Editing a minibinder against a bacterial transposase domain

The target is a bacterial Transposase IS111A/IS1328/IS1533 N-terminal domain-containing protein.

Target sequence: MEPQEINVGIDTGSKQLDIFVRPTGQFFSVTNDKNGIKHDIKRLQPLKPKRVLIESTERLELEFVCAAHKAELPIIVCNIIPN

Starting binder sequence: MSKWLRLLRRFSRYLFRFDNWYGLEHGDEYFDAMDFAIWVSDKFQESKTIEEQKEVLREIYAGLKSVSSKAKNKKAKENLKKALKLIEELLKEN

Predicted complex (target, then binder):
């Protein structure tokens, strides 16, 4: 079996981000602010994830998405809500 | 906010909450929640009308119903039932 790909899913809240790492099943939360996002990215970068998935929830995801892009994480923003 | 948008937002929160899919990925049947979520997002971005969105929802419903019938994890089955109910409500609008 080839090395397993790491995929990350992020549930966005106003106060915190919940991070789900697969296939390991790891879970952790950070505050949804500059410091929490910095810690999140610092933990995610070494994992070299194939995908980091987050839902567009108005502006709640924007600070993380910008930071993830700058950190060259493979961020994918999903949205099904019409604009 | 319209009832359509409220229901769609609730469905979106279920769809993109990744804890909901954990039991399916480790059950008897493979299910790639990330590929599914991306596919759904792309389909909705291509849809311009509620009727087009309902067509996407019907396709989602059939797929999730199939996965639900095969799922063995109790939490995953409960989460799938909630998602299916939301789609049923969406399909009944208008």
């Amino acid at each position: 079996m080839e090395p397993q790909e790491i995929n990350v899913g992020i549930d966005t809240g106003s106060k915190q981000l919940d991070i789900f790492v697969r296939p390991t099943g790891q879970f952790f939360s950070v505050t949804n602010d500059k410091n929490g996002i910095k810690h999140d990215i610092k933990r995610l970068q070494p994992l070299k994830p194939k995908r980091v998935l987050i839902e567009s929830t108005e502006r709640l995801e924007l600070e993380f998405v910008c930071a993830a892009h700058k950190a060259e994480l493979p961020i994918i923003v999903c949205n099904i809500i019409p604009n | 906010m319209s009832k359509w948008l409220r229901l769609l937002r609730r469905f979106s929160r279920y769809l993109f909450r990744f804890d909901n899919w954990y039991g399916l990925e480790h059950g008897d049947e493979y299910f790639d929640a990330m590929d599914f979520a991306i596919w759904v997002s792309d389909k909705f971005q291509e849809s311009k009308t509620i009727e087009e969105q309902k067509e996407v929802l019907r396709e989602i419903y059939a797929g999730l119903k199939s996965v639900s019938s095969k799922a063995k994890n109790k939490k995953a089955k409960e989460n799938l039932k909630k998602a299916l109910k939301l789609i049923e409500e969406l399909l009944k609008e208008n």

All structures and binding outcomes here are computational predictions, and none comes from an assay.

Step 1 is R17→H/F18→Y, in helix 1 of the starting binder, the first template. In this model, the pair appears to leave binding no better or worse. Histidine replaces the arginine's salt bridge to target D11 with a hydrogen bond and also touches target F20. Tyrosine stays on target G9 and reaches R22, but gives up the phenylalanine's packing on target F20 and L53 and its backbone hydrogen bond to D11. Target R22 switches its salt bridge from binder E25 to D19. Gains may offset losses, and the template stays.

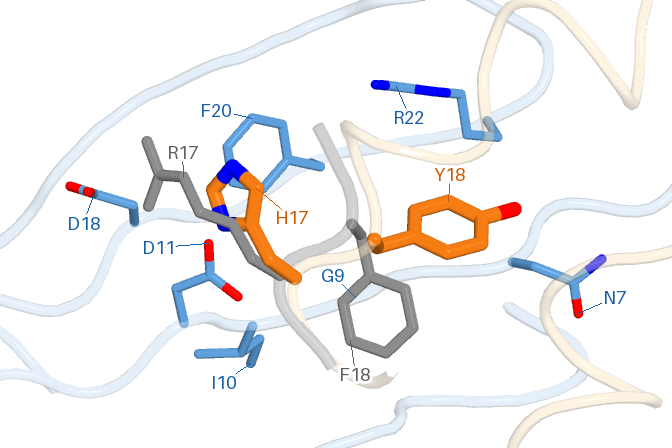
R17→H/F18→Y near target G9, D11, F20 and R22, with old side chains gray, new ones orange and target residues blue. Dashes in these pictures mark polar contacts in a single prediction; the text counts only contacts that most of the models share.

Step 2 is F16→A, in helix 1. Carrying it, the modelled complex appears less stable than the template. The phenylalanine lies across target E55, C78 and I80, whereas the alanine variant cannot be placed reliably on the target. A methyl group probably cannot cover the surface that the ring buries. F16 stays.

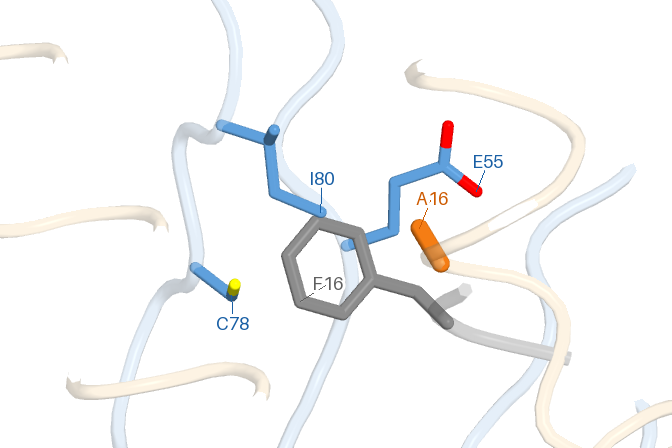
F16→A with target E55, C78 and I80.

Step 3 is F18→T. With it, the binder is predicted to bind about as tightly as the template. Threonine keeps only the contact with target G9, losing the packing on target F20 and L53 and the backbone bond to D11, while binder Y22 settles against target G25. The ring at position 18 therefore seems dispensable. The edit is not kept.

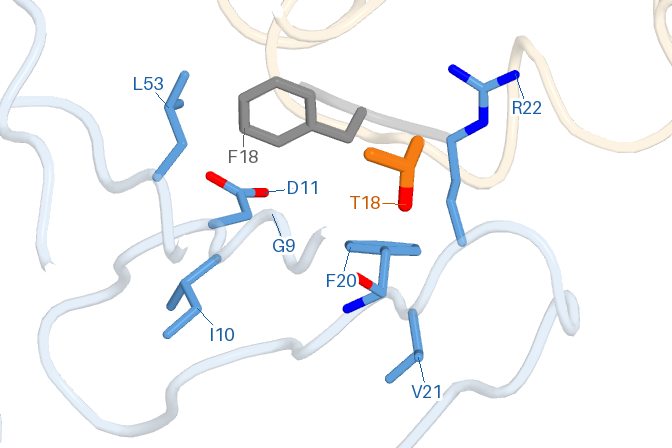
F18→T with target G9, D11, F20 and L53.

Step 4 is L5→F, early in helix 1. Predicted affinity shows no real departure from the template. Leucine rests on target P82, and phenylalanine rests on neighbouring I81 instead, while binder F18 adds packing on target D11. This looks like an even trade of nonpolar contacts, and L5 stays.

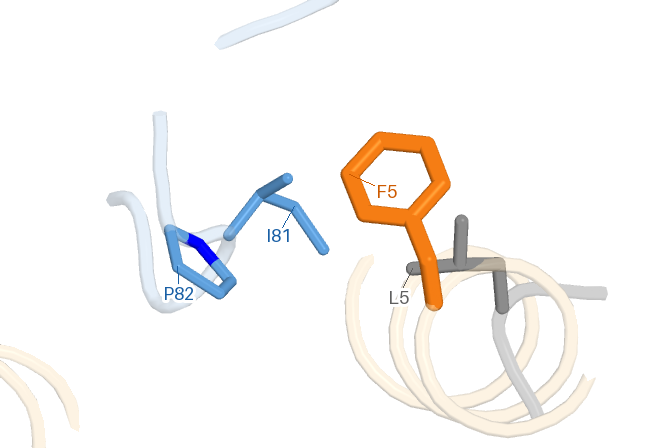
L5→F with target I81 and P82.

Step 5 is F11→Y, in helix 1. In this model, it appears to leave the binder worse at binding the target. Phenylalanine sits against target I80, and with tyrosine no dependable bound arrangement emerges. The only addition is a hydroxyl, which may be costly to bury or hard to fit in a nonpolar spot. The edit is dropped.

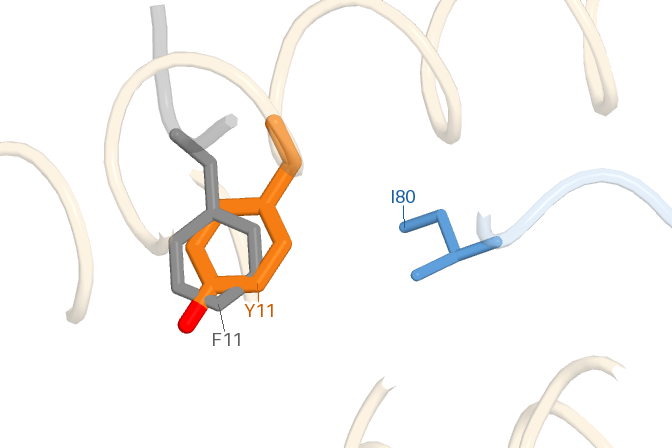
F11→Y with target I80.

Step 6 is I38→E, in helix 2. Carrying it, the computed complex appears about as stable as the template. Isoleucine's hydrophobic contact with target L53 and I76 gives way to a salt bridge with target R51. Binder F18 gains packing on target I10 and D11, and binder M34 on target G9. Having an arginine within reach may be what makes the charge tolerable. I38 stays.

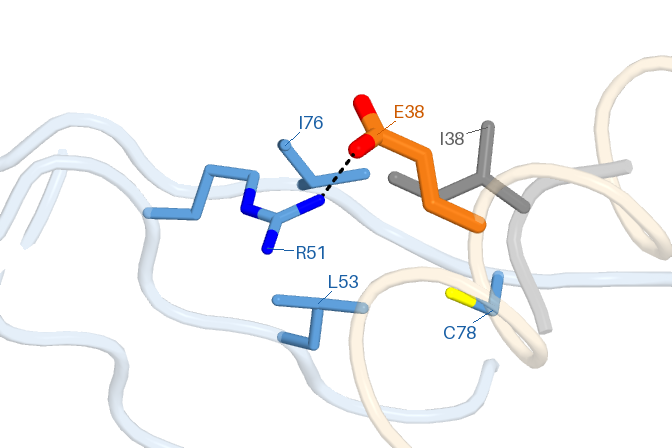
I38→E with target R51, L53, I76 and C78.

Step 7 is S12→A/A33→D, in helices 1 and 2. With these, the binder is predicted to bind more tightly. Position 12 loses its hydrogen bond to target E55 but stays against I80. Position 33, which only grazes target R22 as alanine, forms a salt bridge with it as aspartate. Binder F16 and F18 add contacts with target N79 and I10 respectively, and binder Y22 hydrogen-bonds to the backbone of target G25. The new charge pair is a plausible cause, though neither edit is tested alone. Both enter the template.

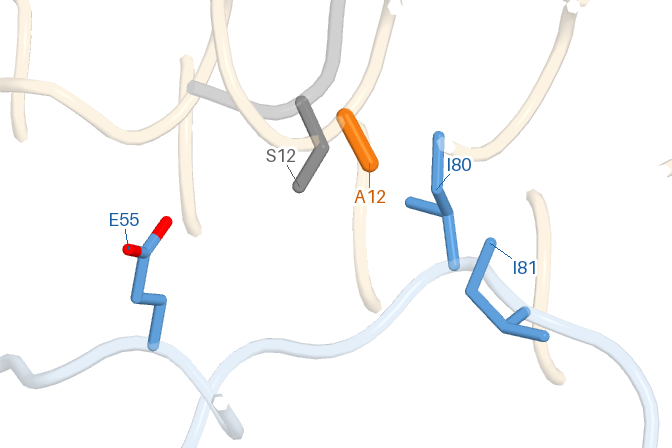
S12→A with target E55, I80 and I81.

Step 8 is A12→E/R17→E, both in helix 1. Predicted affinity shows a steep decline from the template. There, A12 fits against target I80, while R17 lies on target D11 and hydrogen-bonds to the backbone of target T12. The variant has no trustworthy placement. Repulsion is a likely reason, since the glutamates would sit near target E55 and D11, but the blame cannot be divided. Both edits are dropped.

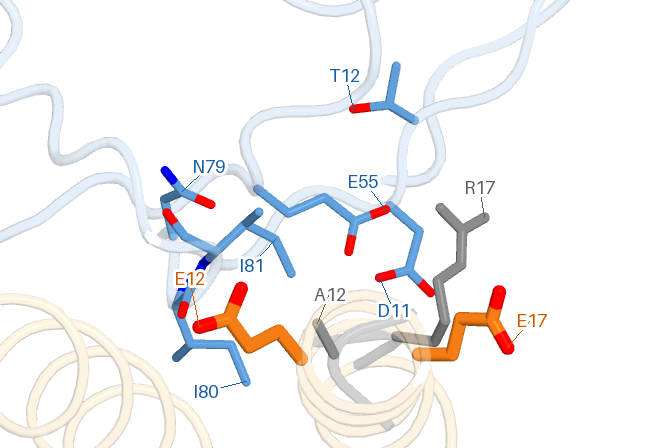
A12→E/R17→E laid onto the earlier design's pose, with target D11, T12, E55 and I80.

Step 9 is V40→A/Q45→N, both in helix 2. In this model, the pair appears to weaken binding. Before and after, position 40 only brushes target I80 and position 45 only brushes target N79. Elsewhere, binder Y22 comes off target R22. The local contacts do not explain the decline, and the template stays.

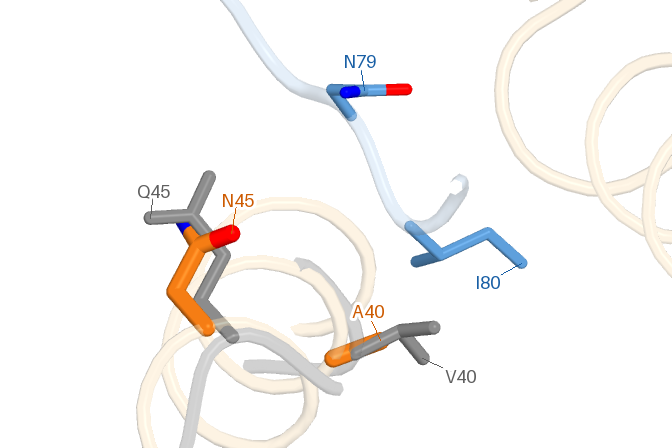
V40→A/Q45→N with target N79 and I80.

Step 10 is S69→G, in helix 3. Carrying it, the modelled complex appears less stable than the template. Neither residue has a lasting contact with the target, yet binder F16 loses target N79, binder R17 its bond to target T12, and binder Y22 its packing on target R22. Glycine favors helices poorly, so it may act indirectly by loosening the fold. S69 stays.

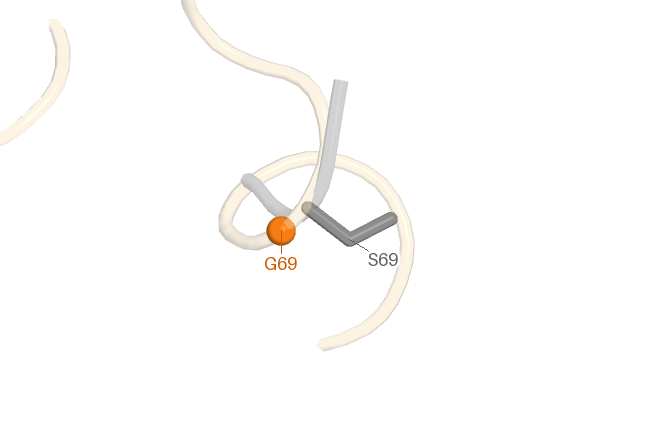
S69→G, with no target residue near enough to draw.

Step 11 is D19→L, in helix 1. With it, the binder is predicted to bind far more tightly. Aspartate touches target F20 and makes a backbone hydrogen bond to target D11, whereas leucine makes its backbone bond to target R22. Binder L5, F16 and N20 gain packing on target P82, L53 and G9 respectively, while binder F16, R17 and F18 let go of target N79, T12 and G9. The benefit seems to come from reseating this stretch of helix, perhaps helped by removing a negative charge near target D11. The edit enters the template.

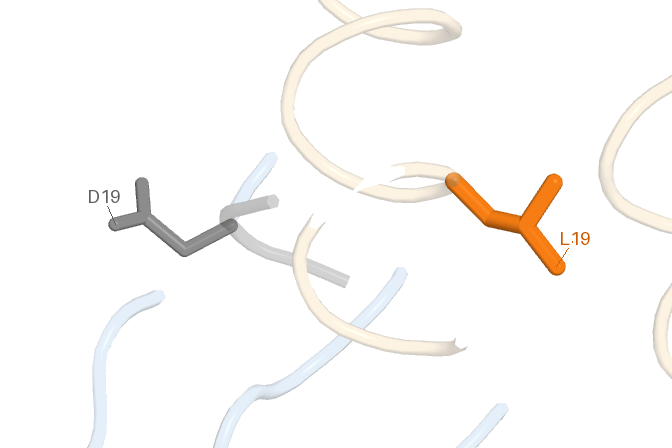
D19→L, with the old binder laid onto the new pose and no target residue near enough to draw.

Step 12 is R13→M/F44→W, in helices 1 and 2. Predicted affinity declines from the template. Arginine only skims target E55, and methionine finds no steady partner. Tryptophan keeps the packing on target I80 and adds a hydrogen bond to its backbone, but binder L24 loses target Q26. An added hydrogen bond does not guarantee a gain, and the contacts do not reveal which edit is costly. Both are dropped.

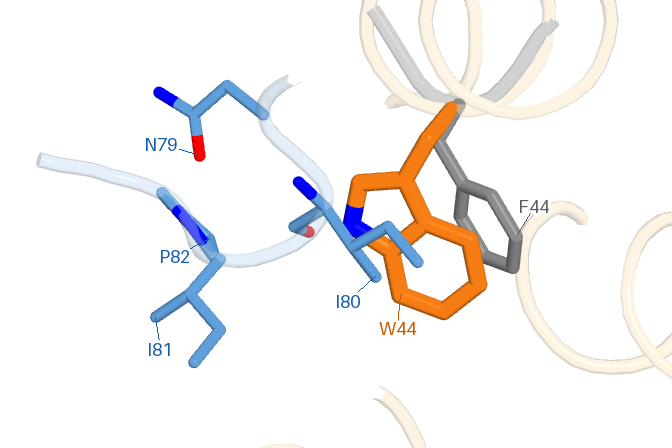
F44→W with target N79, I80, I81 and P82.

Step 13 is L5→K. In this model, it appears to leave binding no better or worse. Lysine still lies on target P82 and adds a hydrogen bond to the backbone of target N83. Meanwhile, binder D32 loses its salt bridge to target R51, and binder M34 its contact with target V8. Lysine's long aliphatic stem can probably stand in for leucine here. The template stays.

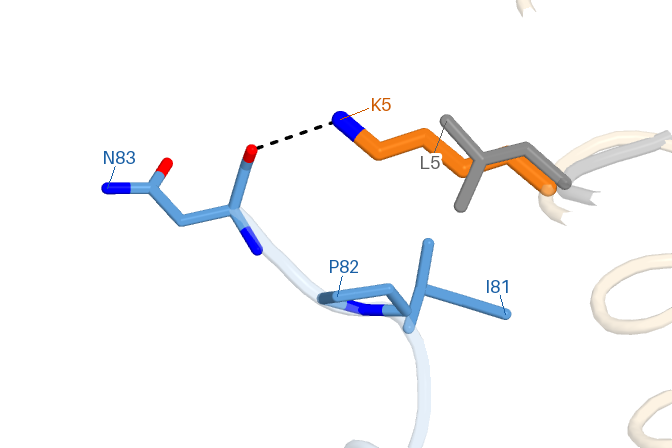
L5→K with target I81, P82 and N83.

Step 14 is W21→Y/M34→V, in helices 1 and 2. Carrying both, the computed complex appears about as stable as the template. Tryptophan spans target F20 and F27, while the smaller tyrosine reaches only F20. Valine retains methionine's contacts with target N7, R22, R51 and L53 but misses V8. Binder Q53 gains target P82, binder F16 loses target L53, and the bridge from binder D32 to target R51 opens. The smaller residues apparently preserve enough packing, but neither is kept.

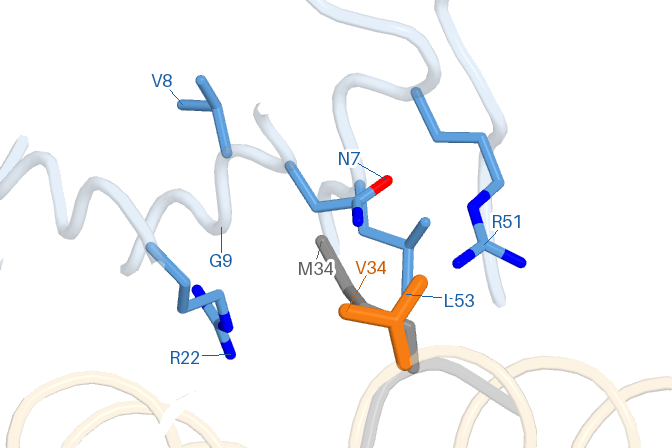
M34→V with target N7, V8, R22, R51 and L53.

Step 15 is L5→V/W21→Y. With these, the binder is expected to bind about as tightly as the template. Valine leaves target P82 and hardly reaches I81, and tyrosine again holds target F20 without F27. The lost contacts thus seem to contribute little. The template stays.

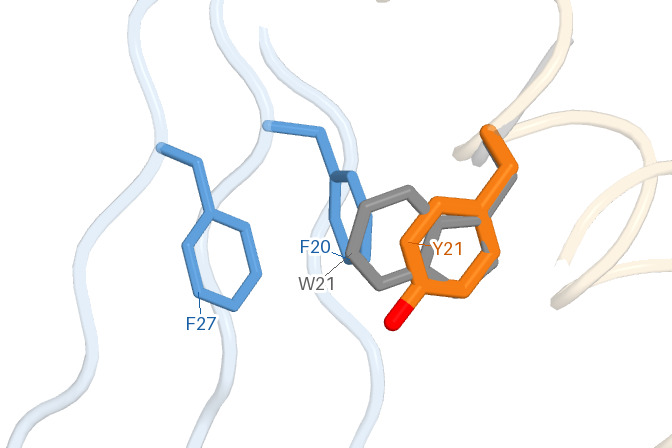
W21→Y with target F20 and F27.

Step 16 is D33→K/F44→L, both in helix 2. Predicted affinity falls far below the template's. Lysine removes the salt bridge to target R22 and puts a like charge near it, while leucine still sits on target I80. Binder L19 and N20 lose their hydrogen bonds to target R22, and binder L5 leaves target P82. New contacts from binder Q45 to target N79 and I81 do not compensate. Disruption around target R22 is the likelier cause, although losing the ring at position 44 may contribute. Both edits are dropped.

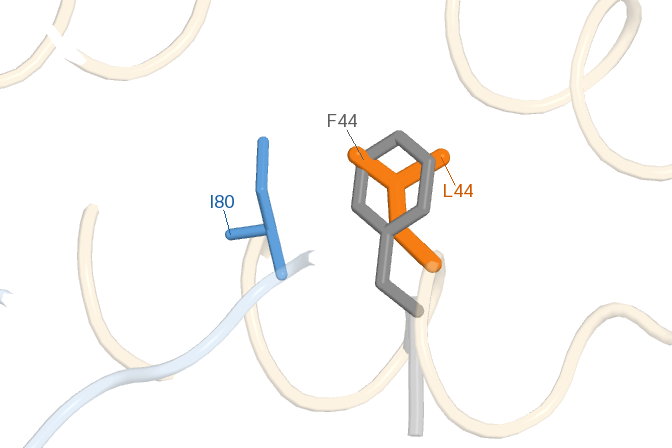
F44→L with target I80.

Step 17 is L19→Q. In this model, it appears to leave the binder worse at binding the target. The backbone hydrogen bond to target R22 fades to a glancing contact, and binder N20 also loses its bond to that arginine. Glutamine is uncharged, so leucine's advantage over aspartate is probably more than charge removal: a nonpolar side chain may help position this segment. L19 stays.

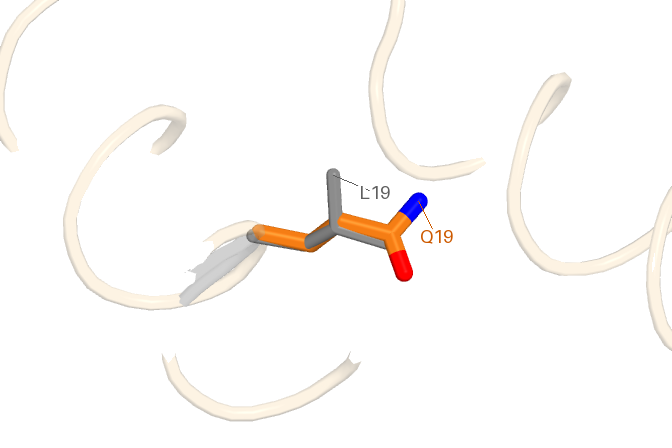
L19→Q, with no target residue near enough to draw.

The best design is the template from step 11, carrying S12→A/D19→L/A33→D. It is predicted to bind far better than the start, and its interface is modelled with confidence.

Final binder sequence: MSKWLRLLRRFARYLFRFLNWYGLEHGDEYFDDMDFAIWVSDKFQESKTIEEQKEVLREIYAGLKSVSSKAKNKKAKENLKKALKLIEELLKEN

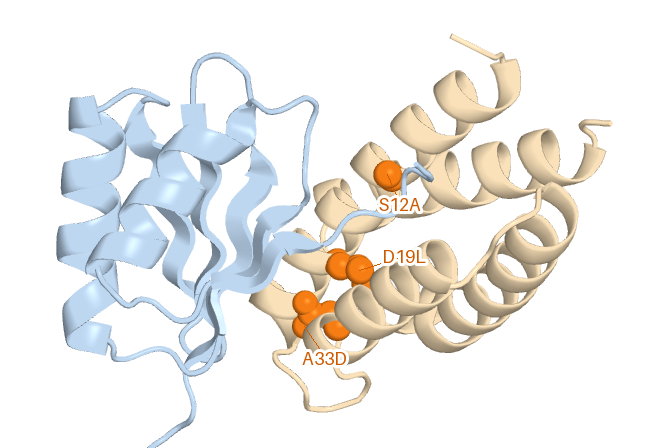
The whole final complex, with the target pale blue, the binder pale orange and the side chains of S12→A/D19→L/A33→D as orange spheres.

The predictions favor a nonpolar cluster around target C78, I80 and I81, supplied by binder L8, F11, A12, F16 and F44. Single edits support phenylalanine at positions 11 and 16, while the evidence for alanine at 12 and phenylalanine at 44 comes only from paired edits. Around target R22, they favor aspartate at binder position 33 and leucine at 19, with the backbone of L19 and neighbouring N20 hydrogen-bonding to the arginine. Complementary charges complete the modelled interface, with binder R17 facing target D11, and binder D32 and D35 facing target R51.

Binder positions 5, 18, 21, 34 and 38 tolerate the replacements tried, without predicted gain. The predictions disfavor a hydroxyl on F11, trimming F16 to alanine, aspartate or glutamine at 19, and glycine at 69. The largest losses come from paired edits that place like charges together, so acids facing target D11 and E55, and a base facing target R22, appear best avoided.